# Fitting a nanobody to a bacterial nucleotidyl transferase domain protein

How does a binder cover greasy side chains when charged ones sit right beside them? Burying hydrocarbon generally pays, while stripping water from a charge costs energy unless a polar partner takes its place. That was the problem posed by a site of helices, strands and loops on our target, a bacterial polymerase nucleotidyl transferase domain-containing protein.

The target sequence: MAKIPPQVIESIKKFKERISSDLKITKVILFGSYSKGTFSEGSDIDLCIIAENVDNSFLSTLRIAPKVIGIDLRIEPLVFSLKDYEENSNFGILKEVKEKGIEI

The starting nanobody: EVQLVESGGGLVQPGGSLRLSCAASGYPFSRLGFGWYRQAPGKGREFVAAIDGGGDTYYADSVKGRFTISRDNSKNTVYLQMNSLRAEDTAVYYCAALPVDNESLIYWGQGTQVTVSS

Backbone model:
């Protein structure tokens, strides 16, 4: 398991708090370079946001994306429904998230 | 990697119209969804409109009925038609793209200024 810098964890928690009025969040999962320990200074902070009653992952992602501004511009959020996370995670990005992601 | 270039901003009087364009390259266009955002001075960047890979459109309440997002796959271009412009629409407008098939990255354009002033 990679050691995640404390300031990255702090940024993720601030972002989660900021978007909680927009989404009924079930899980926040860090994936990508920070979860694999291959990060460098300036690496993207790849976050998968699992939320209830997400009808459209694309639209939900686009609505919350600008809320990284003023917190940490490295954050790259991606929103999925809890249903998709539970039922459709054997391929694509959700497979990586389930296999190698770190829940925050 | 996706590259996005916005154009079409400018100065316009209240009640006027502008059409913004966003040319995309570096990824198959049909596999991208797009959004328009805006940022007024001293405010956060806010969602304006989105169009997915299938052509379905979505709008912020503040622009419904006045703005129309569209895409032309043959020209690899997304448009934002802005009608009935108001002073509160003054902002830098940004195009954004999200690969629909499995990428976590959101790509941003450089922005184009829209100023609505009498």
């Amino acid at each position: 398991m990679a050691k995640i810098p404390p300031q990255v964890i702090e940024s993720i928690k601030k972002f989660k708090e900021r978007i909680s009025s927009d989404l009924k969040i079930t899980k926040v999962i860090l994936f990508g370079s920070y979860s694999k320990g291959t990060f460098s200074e300036g690496s993207d902070i790849d976050l998968c946001i699992i939320a209830e009653n997400v009808d459209n992952s694309f639209l939900s992602t686009l609505r919350i994306a600008p809320k990284v501004i003023g917190i940490d511009l490295r954050i790259e959020p991606l929103v999925f429904s809890l249903k998709d996370y539970e039922e459709n995670s054997n391929f694509g990005i959700l497979k990586e998230v389930k296999e190698k992601g770190i829940e925050i | 990697e996706v590259q996005l270039v916005e154009s079409g901003g400018g100065l316009v009087q209240p009640g006027g119209s502008l059409r913004l364009s966003c040319a995309a390259s570096g990824y198959p266009f049909s596999r991208l969804g797009f959004g328009w955002y805006r940022q007024a001075p001293g405010k956060g960047r806010e969602f304006v409109a989105a169009i997915d890979g299938g052509g379905d459109t979505y709008y912020a309440d503040s622009v419904k009925g006045r703005f129309t997002i569209s895409r032309d796959n043959s020209k690899n271009t997304v448009y934002l038609q802005m009608n009935s412009l108001r002073a509160e629409d003054t902002a830098v407008y940004y195009c954004a793209a999200l690969p629909v098939d499995n990428e976590s990255l959101i790509y941003w354009g450089q922005g184009t200024q829209v100023t609505v002033s009498s």

All structures and binding effects here were computed by a model, and none was measured. Numbering runs sequentially along each chain, without an antibody scheme. At each step, a script changed the binder, and the variant was compared with the current lead, the best design up to that point.

## 1. Binder position 52

Modeling suggested that, upon changing Asp52 to Ser, the binder retained its affinity. Both the old and new side chains in CDR2 rested against the target's Phe58, so that contact apparently needed no negative charge. The starting design remained the current lead.

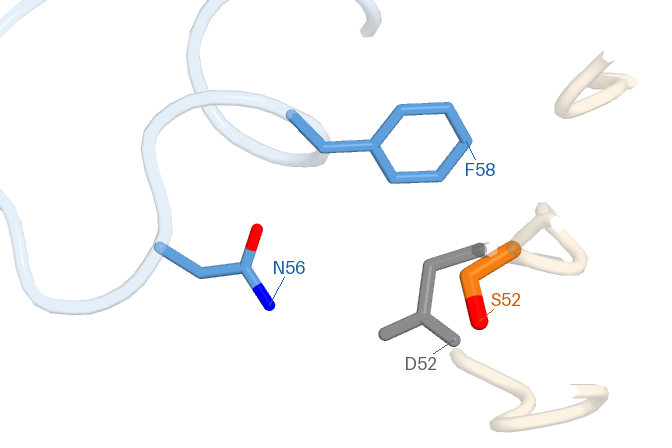
Asp52 to Ser near target Asn56 and Phe58, with the old side chain gray, the new one orange and target residues blue. Here and below, any dashes link polar atoms that lie close in one sampled model; the text goes by what most predictions agree on, which may be fewer bonds.

## 2. Binder position 103

Against the current lead, the Glu103 to Asp variant ranked about equally for predicted binding. This CDR3 glutamate had only grazed the target's Leu78, and the shorter aspartate found no regular partner. There was probably little to lose, and the change was not kept.

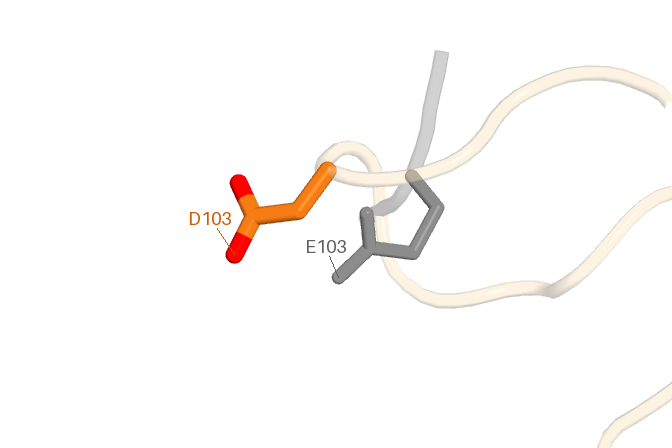
Glu103 to Asp, with the old binder laid onto the new pose and no target residue near enough to draw.

## 3. Binder position 58

Changing Tyr58 to Ser brought a large predicted improvement. In CDR2, the tyrosine had hydrogen-bonded to the target's Asn56 and leaned on Leu59. Serine preserved the Leu59 contact and bonded to target Arg63 instead.

The neighbors adjusted too. Binder Asp52 took over bonding to Asn56, the backbone of binder Tyr59 bonded to Arg63, and binder Ala50 met target Leu62. Some contacts disappeared, including a backbone bond from binder Ile106 to target Glu76. Removing the bulky ring plausibly let CDR2 settle more snugly against the helix. This became the current lead.

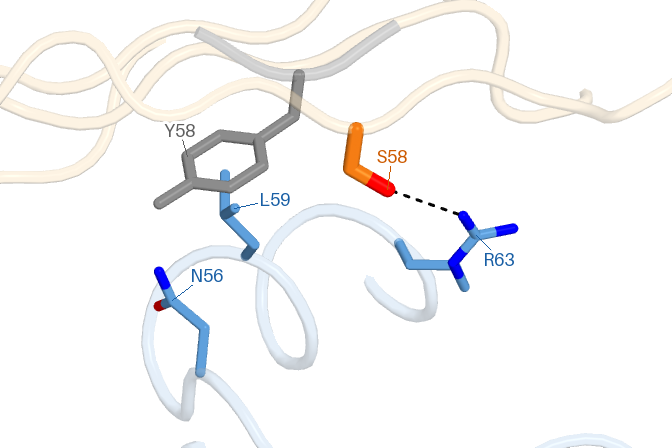
Tyr58 to Ser, with target Asn56, Leu59 and Arg63.

## 4. Binder position 34

For Phe34 to Tyr, the computed verdict was destabilizing for binding. Either ring in CDR1 only brushed the target's Leu62, but binder Asp52 lost its contact with target Phe58. The added hydroxyl may have disturbed the neighboring loop indirectly. Phenylalanine stayed.

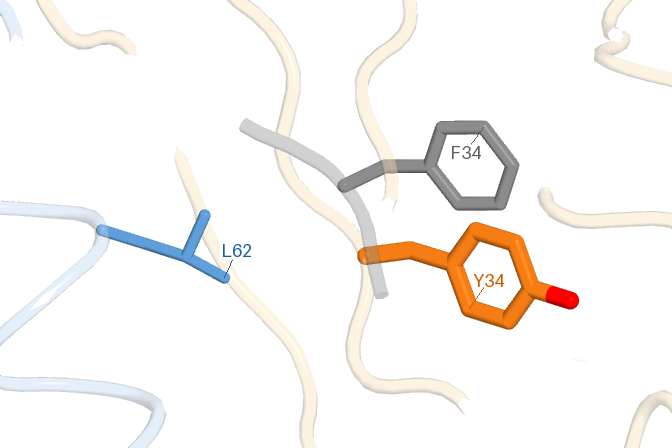
Phe34 to Tyr, beside target Leu62.

## 5. Binder position 105

With Leu105 to Tyr, modeling suggested that affinity held steady. The CDR3 leucine had lain against the target's Glu76, whereas tyrosine made only glancing contact with Glu76 and Asp44. A close hydrophobic fit seemed unnecessary at this acidic patch. The current lead stood.

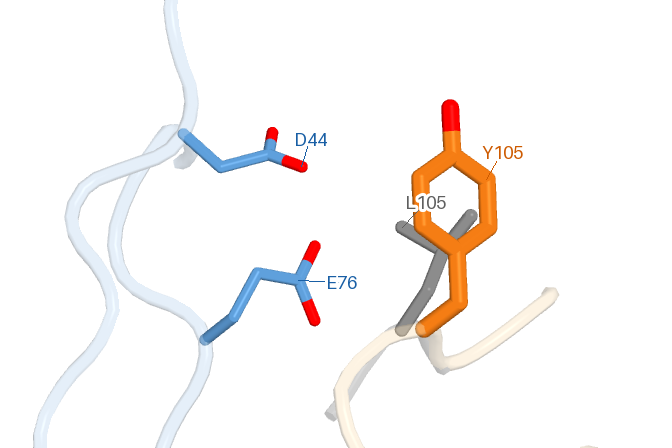
Leu105 to Tyr, with target Asp44 and Glu76.

## 6. Binder position 35

The Gly35 to Lys variant ranked far below the current lead for predicted binding. This CDR1 glycine had no lasting target contact, yet with lysine the model could not place the binder reliably. A long, charged side chain probably found no room facing the target's helix, so glycine was retained.

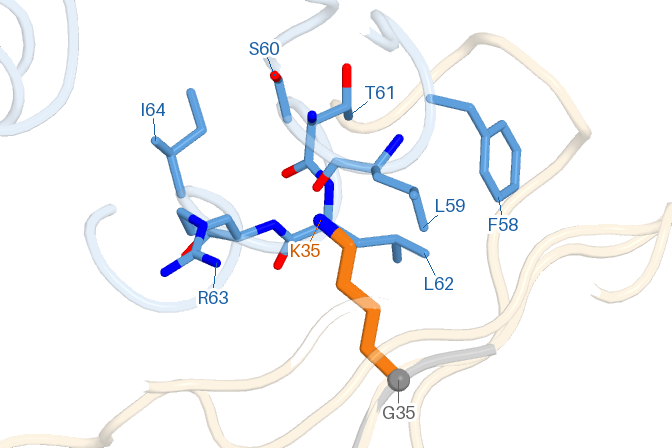
Gly35 to Lys, laid onto the earlier design's pose, with target Phe58 through Ile64.

## 7. Binder positions 34, 50 and 105

Together, Phe34 to Thr, Ala50 to Lys and Leu105 to Tyr were a major predicted setback, leaving no dependable pose. Previously, Phe34 had skimmed the target's Leu62, Ala50 had sat against it, and Leu105 had met Glu76.

Since Tyr105 alone had been tolerated, suspicion fell on the other changes. Threonine removed a large ring, and lysine put a charge beside a greasy side chain, but this step could not separate those effects. All were discarded.

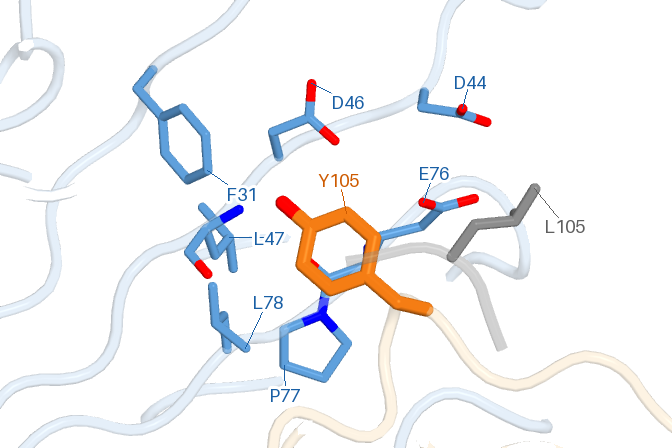
Leu105 to Tyr in the variant laid onto the earlier design's pose, with target residues including Asp44, Asp46, Glu76 and Leu78.

## 8. Binder position 52

Asp52 to Met was judged strongly destabilizing for modeled binding. Aspartate had been bonding to the target's Asn56 while touching Phe58 and Leu59, and methionine gave no trustworthy pose. Given that serine was tolerated in the starting design, the position seemed to suit a short, polar side chain. Aspartate stayed.

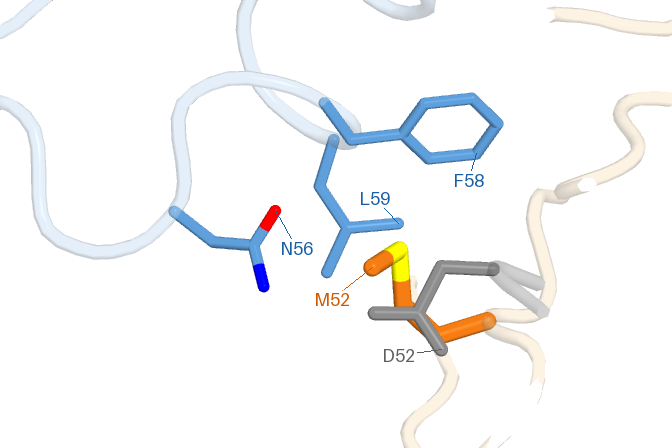
Asp52 to Met, with target Asn56, Phe58 and Leu59.

## 9. Binder positions 53, 56 and 100

Modeling suggested that Gly53 to Ala, Asp56 to Asn and Val100 to Ile together left affinity about where it was. In CDR2, position 53 still lacked a partner, and position 56 still only skimmed the target's Asn56 and Leu59. In CDR3, isoleucine met target Phe58 as valine had, although binder Asp52 lost touch with that ring. These conservative changes offered little new chemistry and were not adopted.

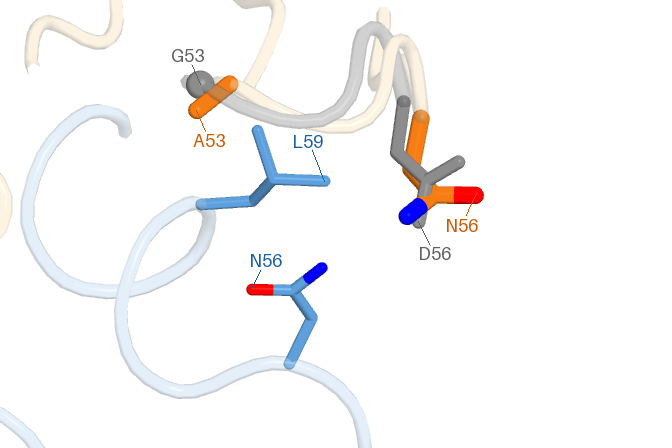
Asp56 to Asn and Gly53 to Ala, with target Asn56 and Leu59.

## 10. Binder position 59

The Tyr59 to Phe variant ranked level with the current lead for predicted binding. This CDR2 residue bonded to the target's Arg63 through its backbone, both before and after, which probably explained why the hydroxyl was dispensable. The current lead kept tyrosine.

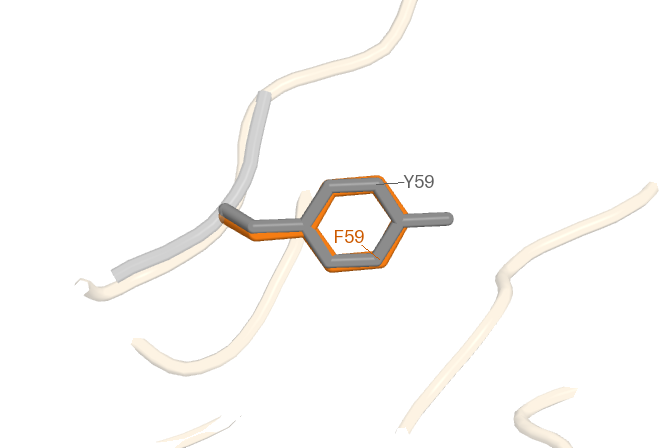
Tyr59 to Phe, with no target residue close enough to draw.

## 11. Binder position 98

Leu98 to Tyr amounted to a severe predicted setback. The CDR3 leucine had nestled among the target's Phe58, Thr61 and Leu62, and with tyrosine the binder's placement became uncertain. A longer, rigid ring presumably fitted poorly where a branched aliphatic side chain had sat. Leucine remained.

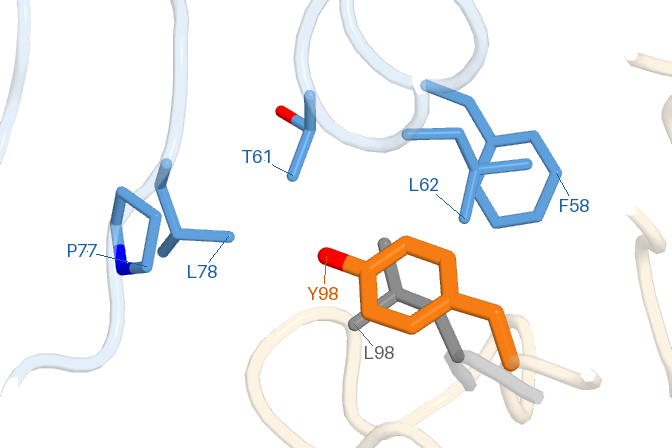
Leu98 to Tyr, with target Phe58, Thr61, Leu62, Pro77 and Leu78.

## 12. Binder position 105

On Leu105 to Arg, the computed verdict was stabilizing for binding. The contacts did not explain it: leucine had rested on the target's Glu76, and arginine hardly reached it. A positive charge near target Glu76 and Asp44 may have helped at a distance, though no salt bridge appeared in this structure. The variant became the current lead.

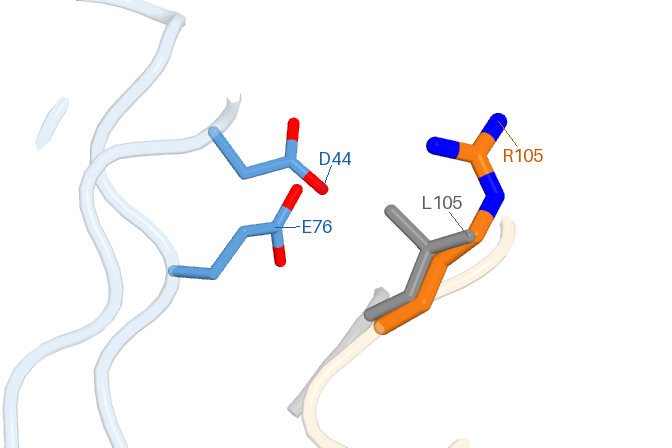
Leu105 to Arg, with target Asp44 and Glu76.

## 13. Binder positions 33, 57 and 106

Upon Gly33 to Asp, Thr57 to Ala and Ile106 to Arg, modeling suggested a steep loss of affinity, with no credible pose. Gly33 had lightly touched the target's Phe58 and Leu62, Thr57 had grazed Leu59, and Ile106 had covered Ala65. New charges facing nonpolar surface were a plausible cause, but no single change could be blamed. None was kept.

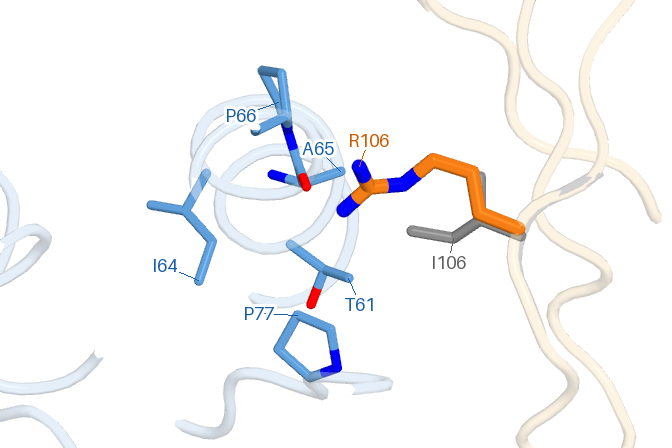
Ile106 to Arg in the variant laid onto the earlier design's pose, with target Thr61, Ile64, Ala65, Pro66 and Pro77.

## 14. Binder positions 102, 104 and 106

The variant combining Asn102 to Met, Ser104 to Thr and Ile106 to Val ranked above the current lead for predicted binding. Asn102 had touched the target's Ile93, whereas methionine reached in among Ser57, Phe58, Thr61, Leu78 and Phe80, a largely hydrophobic patch suited to its flexible chain.

Threonine gave up serine's hydrogen bond to target Asp46 and most of its contact with Leu78. Valine stayed on target Ala65, and binder Glu103 picked up target Gly92. Methionine was an appealing explanation, but it was never tested alone. All three CDR3 changes were carried forward.

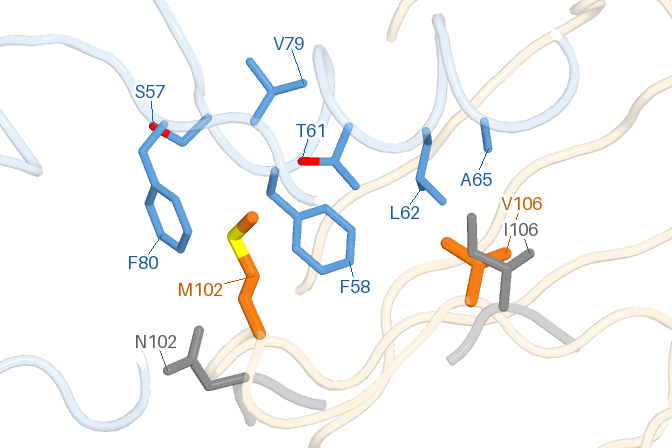
Asn102 to Met and Ile106 to Val, with target residues including Ser57, Phe58, Thr61, Ala65 and Phe80.

## 15. Binder position 105

Arg105 to Tyr came out as a neutral change in the predictions. In the current lead, arginine now formed a salt bridge with the target's Asp44 and lay against Glu76. Tyrosine hydrogen-bonded to Asp44 and rested on both acids, although binder Glu103 and Trp108 lost contacts. A neutral donor could apparently stand in for the charge in this setting. Arginine was retained.

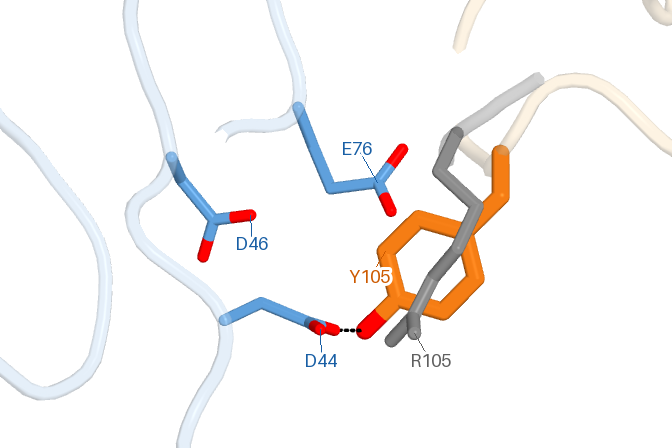
Arg105 to Tyr, with target Asp44, Asp46 and Glu76.

## 16. Binder position 33

Gly33 to Met was predicted to be destabilizing for binding. Where the CDR1 glycine had only brushed the target's Phe58 and Leu62, methionine pressed against Phe58. However, binder Asp52 lost its contacts with target Phe58 and Leu59, and binder Glu103 left target Gly92. The added bulk seemed to displace more than it contributed, and glycine stayed.

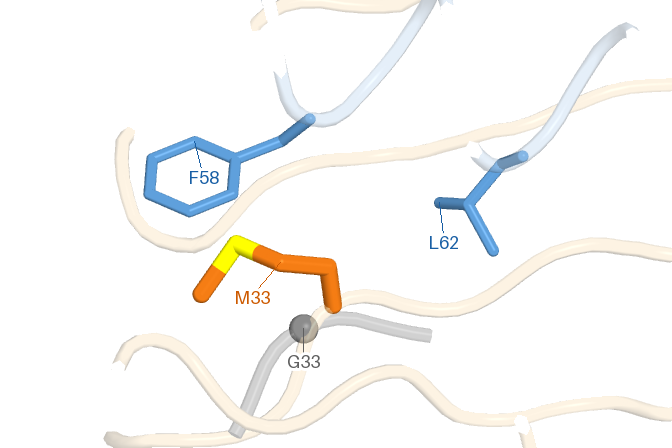
Gly33 to Met, with target Phe58 and Leu62.

## 17. Binder position 98

When Leu98 to Tyr was applied to the current lead, modeling suggested that the binder lost much of its affinity. This time a pose emerged, in which tyrosine kept the target's Phe58 and Leu62 but traded Thr61 for Ala65. Binder Thr104 gained target Glu76, while binder Glu103, Arg105 and Trp108 each lost contacts. As in step 11, the ring appeared too bulky, and it was rejected.

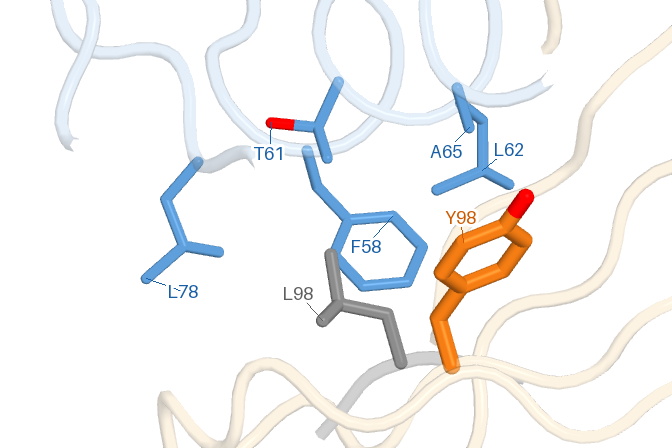
Leu98 to Tyr, with target Phe58, Thr61, Leu62, Ala65 and Leu78.

## 18. Binder position 35

Compared with the current lead, the Gly35 to Val variant ranked far lower for predicted binding. Glycine had just reached the target's Leu62, while valine made no consistent contact. In the binder's framework, Tyr37 came off Leu62 and shifted its hydrogen bond from that residue's backbone to Arg63's, and Arg45 lost target Pro66. Since both valine and lysine had fared badly, lack of space was a likelier cause than charge alone. Glycine was kept.

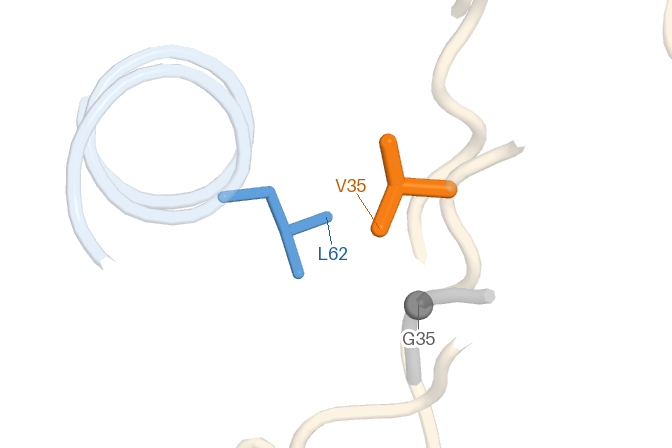
Gly35 to Val, beside target Leu62.

## The overall best design

The best design came from step 14 and carried Tyr58 to Ser, Asn102 to Met, Ser104 to Thr, Leu105 to Arg and Ile106 to Val. Its predicted binding was far better than the starting design's, with moderate confidence in the modeled interface.

The final sequence: EVQLVESGGGLVQPGGSLRLSCAASGYPFSRLGFGWYRQAPGKGREFVAAIDGGGDTSYADSVKGRFTISRDNSKNTVYLQMNSLRAEDTAVYYCAALPVDMETRVYWGQGTQVTVSS

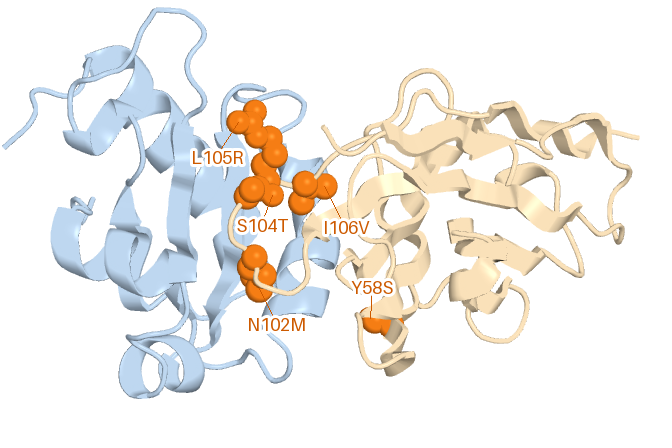
The final complex, with the target pale blue, the binder pale orange and side chains that differ from the start as orange spheres.

## What this target asked of a binder

The predictions favored closely fitted nonpolar side chains along the target's helix: binder Ala50 on Leu62, Leu98 among Phe58, Thr61 and Leu62, Val100 on Phe58, Val106 on Ala65, and Met102 reaching toward Leu78 and Phe80. Framework Tyr37, Arg45, Phe47 and Trp108 covered the target from Leu62 to Ile69, though they were never varied.

At the polar margins, the predictions favored short hydrogen-bonding side chains, with binder Asp52 facing target Asn56, and Ser58, backed by the Tyr59 backbone, facing target Arg63. Near target Asp44 and Glu76, binder position 105 suited arginine, with tyrosine comparable in the final background.

Above all, the predictions argued against misplaced bulk. They favored keeping glycine at binder positions 33 and 35, and avoiding tyrosine at 34, 58 and 98 and methionine at 52. More tentatively, since those changes came in groups, they discouraged new charges facing the helix's hydrophobic surface.